# Design review: a nanobody against ribonuclease VapC

The target is ribonuclease VapC from unclassified Acidobacteriota.

Target sequence: MTFLDTGFLFALVSKKDAHHARVVEVFRTFKNLRLADHLLTTNHVIAETITLTLKVGHAEAARVGEQLYAEKLARIHWASPDEERAAFAYFKRHQDQTYSFVDCLSFVVMEKLGLNEALAVDSDFTHRFTARPGPLRR

Starting nanobody, numbered sequentially along the chain: QVQLQESGGGLVQAGGSLRLSCAASGSISSLDLVGWYRQAPGKQREFVAISDDGGSDYAGSVKGRFTISRDNAKNTVYLQMNSLEPEDTAVYYCNVKDLIIFYWGQGTQVTVSA

The predicted pose of the binder on its target:
Amino acid sequence: MTFLDTGFLFALVSKKDAHHARVVEVFRTFKNLRLADHLLTTNHVIAETITLTLKVGHAEAARVGEQLYAEKLARIHWASPDEERAAFAYFKRHQDQTYSFVDCLSFVVMEKLGLNEALAVDSDFTHRFTARPGPLRR
Amino acid sequence: QVQLQESGGGLVQAGGSLRLSCAASGSISSLDLVGWYRQAPGKQREFVAISDDGGSDYAGSVKGRFTISRDNAKNTVYLQMNSLEPEDTAVYYCNVKDLIIFYWGQGTQVTVSA
Repeated sequence: MTFLDTGFLFALVSKKDAHHARVVEVFRTFKNLRLADHLLTTNHVIAETITLTLKVGHAEAARVGEQLYAEKLARIHWASPDEERAAFAYFKRHQDQTYSFVDCLSFVVMEKLGLNEALAVDSDFTHRFTARPGPLRR
Repeated sequence: QVQLQESGGGLVQAGGSLRLSCAASGSISSLDLVGWYRQAPGKQREFVAISDDGGSDYAGSVKGRFTISRDNAKNTVYLQMNSLEPEDTAVYYCNVKDLIIFYWGQGTQVTVSA
């Protein structure tokens, strides 16, 4: 089971995103499998992805939301109030990092469920997890 | 929900031509990224051709012989295959990206005889 992050999802949608080609290539490795049996995301990632996709267009954001809520790509973990409070505590403790609240919730959920790998493009996931494709090398 | 149906495969002699079609049906907003892949018996599925708004790209083994195209009005992707060689024998799959979802067809058999 692999966690699906906002940055990966947005890069799939936005052809202008620096990671677009890289996330498309990772996604092709899954062939014609039932991806919802292998991928997990949260309702917070969904909300963030829909909101961010407004930069591409409202129709695209609505379509992406429909695809995510249908659970064709990933199963949805609906965050509990306790998980959200734990994410906020994590956010406050890590003031030396640039983690978003949504990233902190993702880390809390991943730890709780024993997930070690994420489909993600930024470095925030690489401290504790394996990220595919991960950040760009400089 | 999107369904893909490939057609146009068959048996052809070396040096011949085939045109594969892939019709997309169902709820689809656009053809963002379209592609063709192939799989010979006992081998992994391999890249053949890909196309988006920025252009097309091809595997080295098919450059100059194969052309990917699309008709957005019909939601259809094509692969024109010229100068076919026995090494082109495979099941050919079309692939269409609609935002965050990749759809795959069931495949169509292409057999090139010497």

All structures and binding outcomes described here are computed predictions rather than measurements.

## Step 1: I28S and I100R

In the binder, CDR1's Ile28 grazes target Arg63. CDR3's Ile100 nestles among target Leu9, Leu12, Val64, Gln67, Leu68 and Leu73, with its backbone hydrogen-bonded to Gln67.

If these swaps are introduced, binding is predicted to weaken sharply, so the starting sequence remains the working design. No reliable pose emerges. Forcing a charge into a largely hydrophobic pocket is a likely cause, though I28S may contribute.

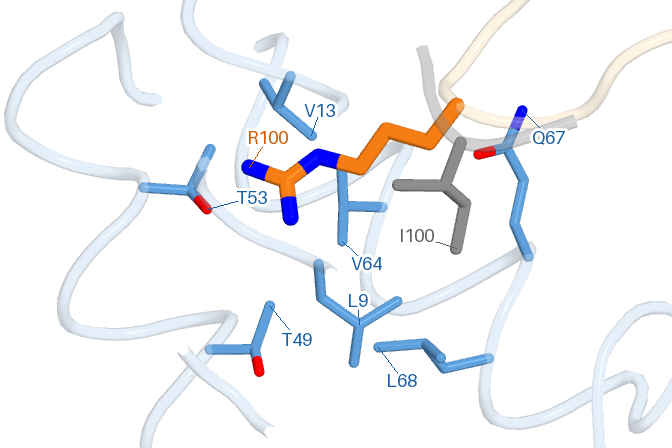
I100R overlaid on the earlier pose near target Leu9, Val64 and Leu68, with the old side chain gray, the new one orange and target residues blue. The close-ups each come from a single predicted structure, whose polar contacts are dashed; some don't hold up in repeat predictions, and the text doesn't count them.

## Step 2: K97W, D98R and L99G

In the binder's CDR3, Lys97 touches target Leu12 and hydrogen-bonds to its backbone. Binder Asp98 forms a salt bridge with target Arg63, while neighboring Leu99 rests against target Glu60, Arg63 and Val64.

What this variant does to predicted binding is reduce it greatly. Its placement becomes uncertain. Added bulk, repulsion from Arg63 and lost packing could each be responsible.

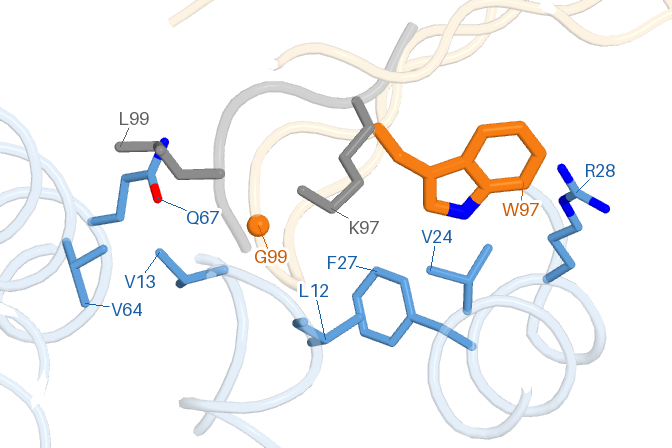
K97W and L99G overlaid on the earlier pose near target Leu12, Phe27 and Val64.

## Step 3: K97L and L99Q

These swaps replace binder Lys97, beside target Leu12, and binder Leu99, beside target Glu60, Arg63 and Val64.

When it comes to this pair, modelled binding gets better, and the variant becomes the working design. The pose shifts: Leu97 meets target Phe27, while Gln99 lies against target Val13, Arg63 and Val64 and hydrogen-bonds to the backbones of Glu60 and Val64. Target Lys15 trades its salt bridge with binder Asp53 for one with binder Asp32, which also bonds to target His20. Removing a charge near hydrophobic residues and adding an amide that reaches backbone may both help.

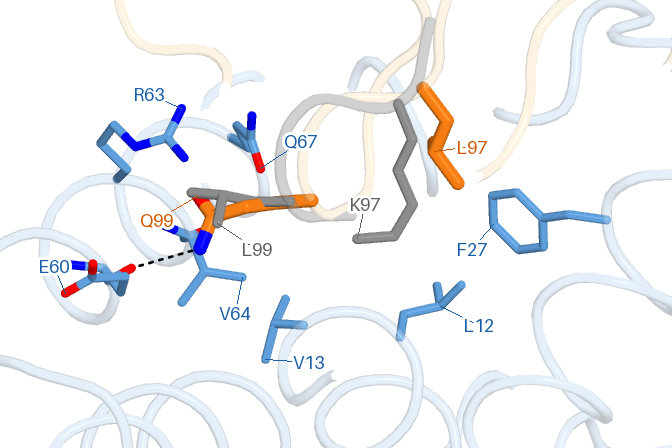
K97L and L99Q with target Val13, Phe27, Glu60 and Val64.

## Step 4: L97F, D98Q and Q99G

Binder Leu97 now contacts target Phe27, binder Asp98 pairs with target Arg63, and binder Gln99 bonds to the helix carrying that arginine.

The model suggests that these swaps leave affinity far lower than before. It finds no convincing complex. The loss of the salt bridge and of Gln99's hydrogen bonds may explain this, as may crowding by phenylalanine.

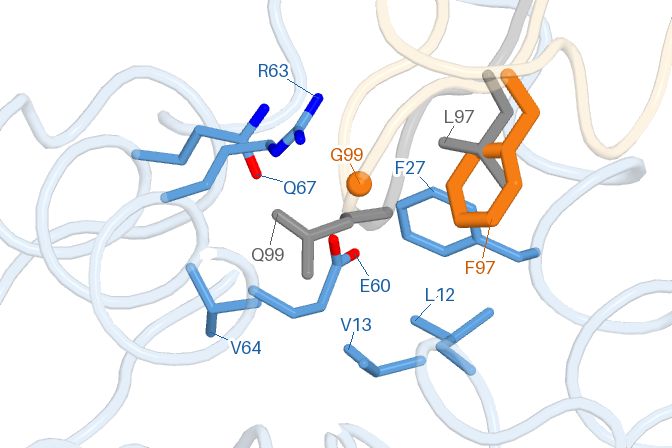
L97F and Q99G with target Phe27, Glu60 and Val64.

## Step 5: L97F, D98R and I101D

Binder Leu97 and Asp98, the partners of target Phe27 and Arg63, change along with binder Ile101, which leans on target Gln67, Lys72 and Leu73.

For this combination, the prediction is strongly unfavorable. The binder has no dependable pose. Arginine facing arginine is a plausible liability, but so are the larger ring and the charge replacing a nonpolar contact.

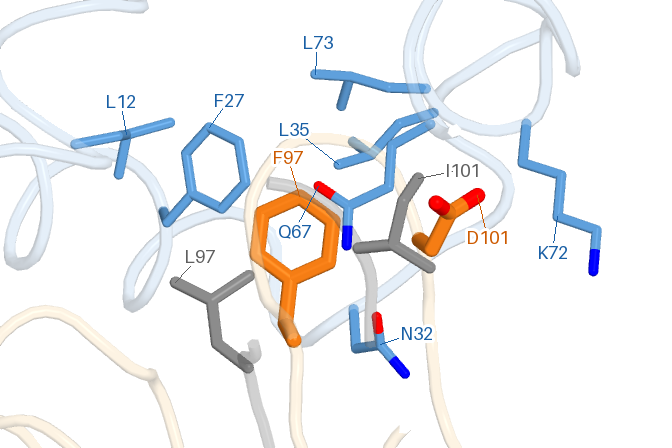
L97F and I101D overlaid on the earlier pose near target Phe27, Gln67 and Leu73.

## Step 6: S29G

Ser29, in the binder's CDR1, only brushes target Lys15.

If S29G is introduced, the computed verdict is essentially no change, and the working design keeps serine. Gly29 makes no persistent target contact, and the missing hydroxyl seems to matter little.

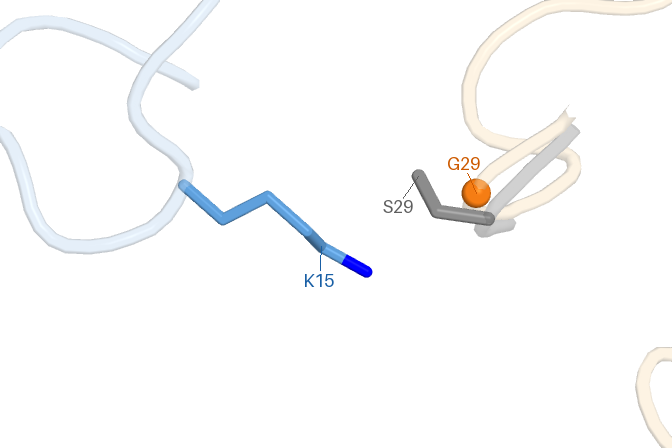
S29G with target Lys15.

## Step 7: L33E and G55W

The binder's CDR1 residue Leu33 sits against target Val24, Phe27 and Arg28. Its CDR2 residue Gly55 just reaches that arginine.

With both swaps in the binder, binding is expected to weaken severely. No clear pose remains. Glutamate probably suits the nonpolar Val24 and Phe27 surface poorly despite the nearby positive charge, although tryptophan's bulk could also interfere.

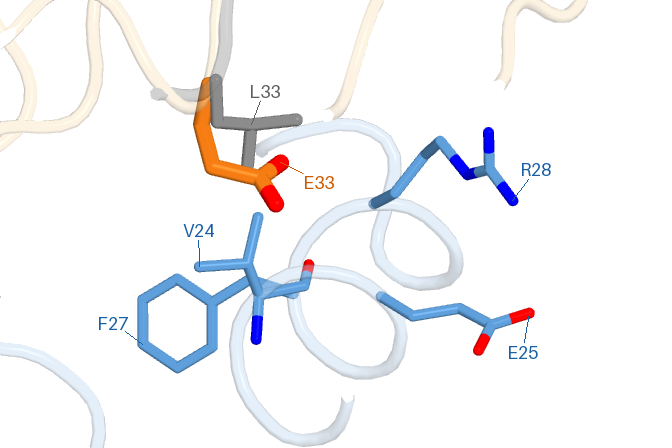
L33E overlaid on the earlier pose near target Val24, Phe27 and Arg28.

## Step 8: I100S

Binder Ile100, in the pocket lined by target Leu9, Leu12, Val64, Leu68 and Leu73, now changes alone.

Relative to the working design, I100S greatly reduces predicted binding. The model cannot place the variant reliably. Serine is probably too small and polar to fill the pocket, and a need for hydrophobic packing would also fit the arginine result in step 1.

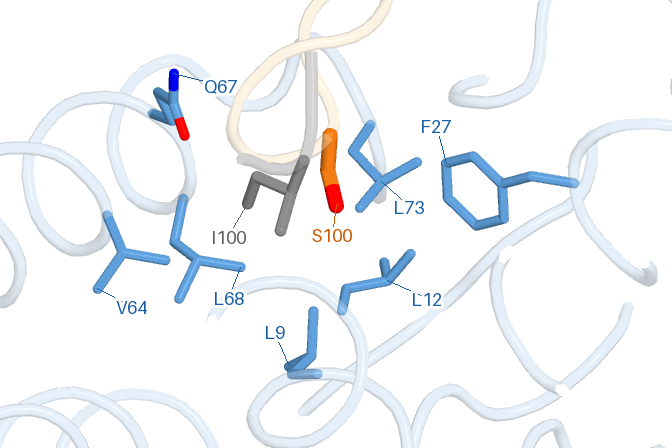
I100S overlaid on the earlier pose among target Leu9, Leu12, Val64 and Leu68.

## Step 9: G55S and Q99G

Binder Gly55 skims target Arg28, while binder Gln99 bonds to the target backbone at Glu60 and Val64.

As for this pair, modelled binding gets much worse, with no trustworthy pose. Every variant carrying Gly99 has fared badly, perhaps through lost contacts and a floppier loop, but none of them isolates that swap.

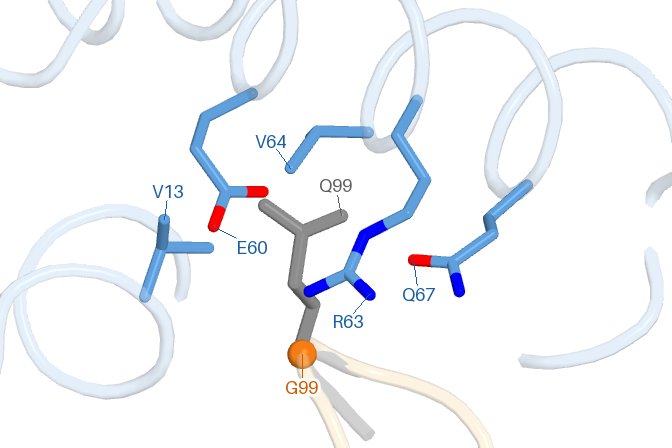
Q99G with target Val13, Glu60, Arg63 and Val64.

## Step 10: S27P and Y103N

Binder Ser27 in CDR1 rests on target Arg63, and binder Tyr103 in CDR3 lightly touches target Gln67.

The model suggests that these swaps leave affinity much lower. Neither new residue holds a target contact. Binder Ser30 also loses its hydrogen bond to target Lys15, and binder Tyr37 parts from target Lys31. These remote losses suggest altered loop shape or seating, which either swap could cause.

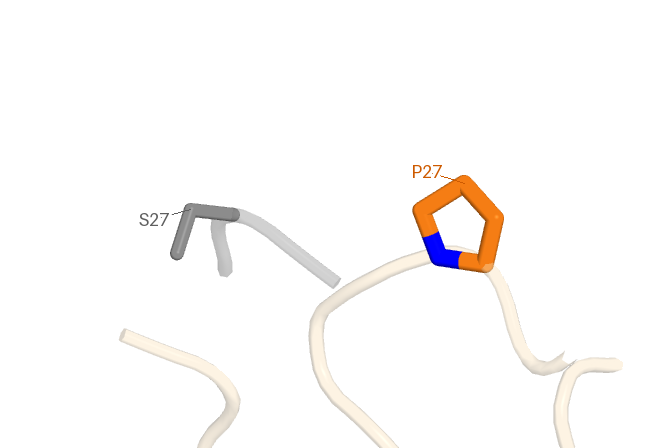
S27P, with the earlier binder overlaid on the new pose and no target residue near enough to draw.

## Step 11: S27T

Binder Ser27, against target Arg63, gains a methyl group.

S27T against this target: no appreciable predicted effect, and the swap is not kept. Thr27 only grazes Arg63, suggesting that close packing here is dispensable.

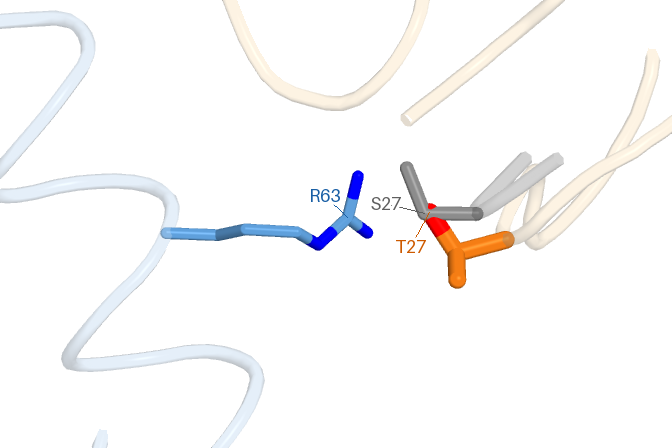
S27T with target Arg63.

## Step 12: G55D, D57M and Q99Y

In CDR2, binder Gly55 brushes target Arg28 and binder Asp57 forms a salt bridge with it. Binder Gln99 fits against target Val13, Arg63 and Val64.

If these swaps are introduced, the computed verdict is major impairment. The pose is unresolved. Methionine cannot keep the salt bridge, tyrosine may not fit glutamine's space, and aspartate may strain the loop, but their effects cannot be separated.

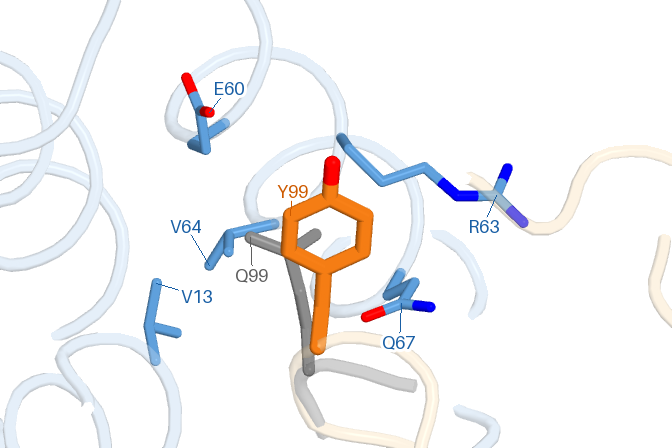
Q99Y with target Val13, Glu60, Arg63 and Val64.

## Step 13: D98N

Binder Asp98 pairs with target Arg63 and hydrogen-bonds through its backbone to target Gln67.

If D98N enters the binder, binding is predicted to weaken, so aspartate stays. Asn98 has no lasting contact. Despite some new packing elsewhere, binder Asp32 loses its salt bridge to target Lys15 and binder Leu97 leaves target Phe27. Since asparagine is similar in size, the negative charge probably helps seat the loop.

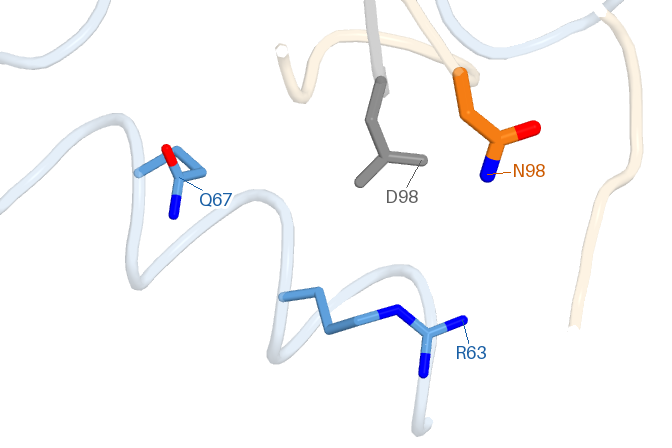
D98N with target Arg63 and Gln67.

## Step 14: F102A

Phe102, in the binder's CDR3, lies against target Phe27 and Asn32.

What F102A does to expected binding is cut it sharply. No credible pose is found. Alanine likely leaves a gap where the aromatic ring covered Phe27.

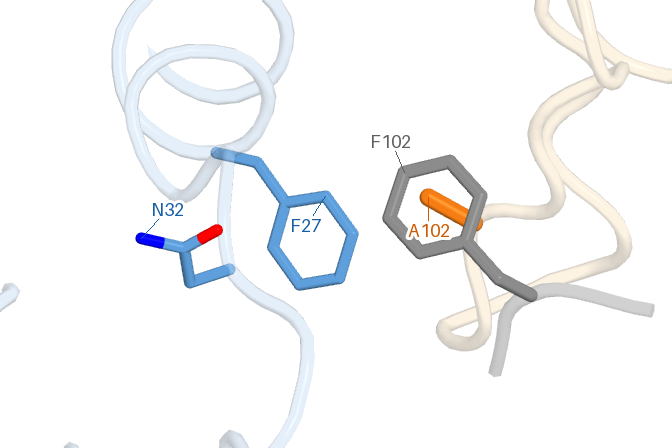
F102A with target Phe27 and Asn32.

## Step 15: I101R

Binder Ile101 touches target Gln67, Lys72 and Leu73.

When it comes to I101R, predicted binding gets far worse. The binder's position becomes uncertain. A long, positive side chain may crowd this site or be repelled by Lys72.

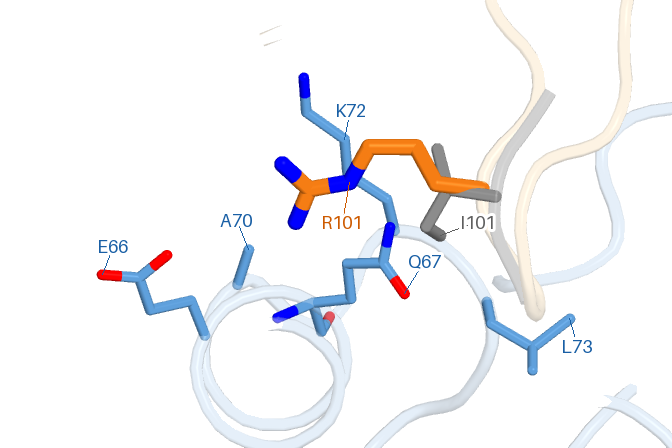
I101R overlaid on the earlier pose near target Gln67, Lys72 and Leu73.

## Step 16: D52T

Asp52, in the binder's CDR2, contacts target Val24 and forms a salt bridge with target Arg28.

The model suggests that D52T leaves affinity higher than before, and it joins the working design. Thr52 sits against target Val24, Glu25 and Arg28, hydrogen-bonding to Glu25 and Arg28. Binder Gly54 adds a backbone bond to Glu25, while binder Ile101 leaves target Lys72. Removing a negative charge probably lets CDR2 approach Glu25, outweighing the lost salt bridge.

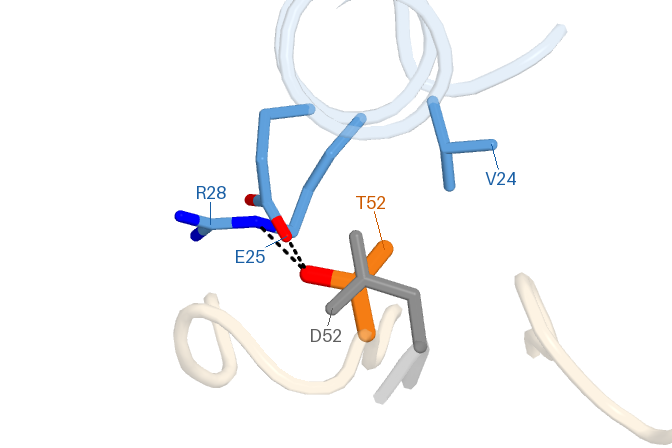
D52T with target Val24, Glu25 and Arg28.

## Step 17: S29G, D98E and I101T

In the updated working design, Ser29 brushes target Lys15, Asp98 no longer holds a steady contact, and Ile101 rests on target Arg63 and Gln67.

For these swaps, the prediction is favorable, and all are carried forward. Gly29 and Glu98 graze target Lys15, Thr101 retains the Gln67 contact, and binder Ser30 loses its bond to Lys15. These contacts do not explain the gain. S29G was neutral alone in an earlier design, but no single swap can be credited.

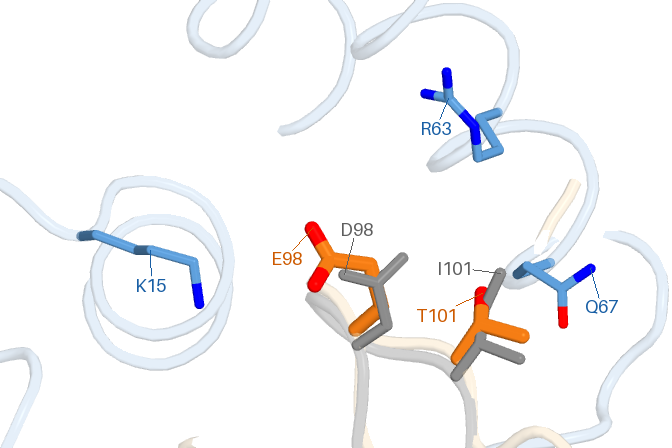
D98E and I101T with target Lys15, Arg63 and Gln67.

## The resulting design: S29G, D52T, K97L, D98E, L99Q and I101T

The best design combines steps 3, 16 and 17. It is predicted to bind far better than the starting nanobody, with a confidently modelled interface.

Final sequence: QVQLQESGGGLVQAGGSLRLSCAASGSIGSLDLVGWYRQAPGKQREFVAISTDGGSDYAGSVKGRFTISRDNAKNTVYLQMNSLEPEDTAVYYCNVLEQITFYWGQGTQVTVSA

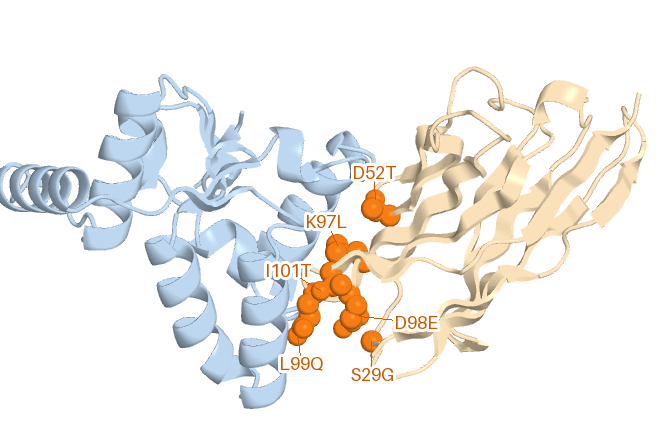
The final complex, with the target pale blue, the binder pale orange and side chains that differ from the start as orange spheres.

## What this target wants from a binder

The predictions favor hydrophobic anchors surrounded by polar contacts. Single swaps support the binder's Ile100, which ends up against target Leu12, Val64, Gln67 and Leu68, and its aromatic Phe102, against target Phe27 and Leu35. Binder Leu33 appears to play a similar role on target Val24 and Phe27, though it was never changed alone.

Around these anchors, the model prefers neutral, hydrogen-bonding threonine at binder position 52, facing target Glu25 and Arg28. Binder Asp32 and Asp57 supply salt bridges to target Lys15 and Arg28, and framework Tyr37 and Phe47 meet target Lys31. In CDR3, Leu97 and Gln99 are favored as a pair, although only Gln99's contact with target Val13 remains evident at the end. An acidic residue at 98 and a compact, uncharged one at 101 fit the results, while positions 27 and 29 tolerate threonine and glycine respectively.

The predictions argue against a small polar residue at 100, trimming Phe102, neutralizing 98 or placing arginine at 101. Glycine at 99, charge at 33 or 100, aromatic bulk at 97 and S27P with Y103N also look risky, though that evidence comes only from combined swaps.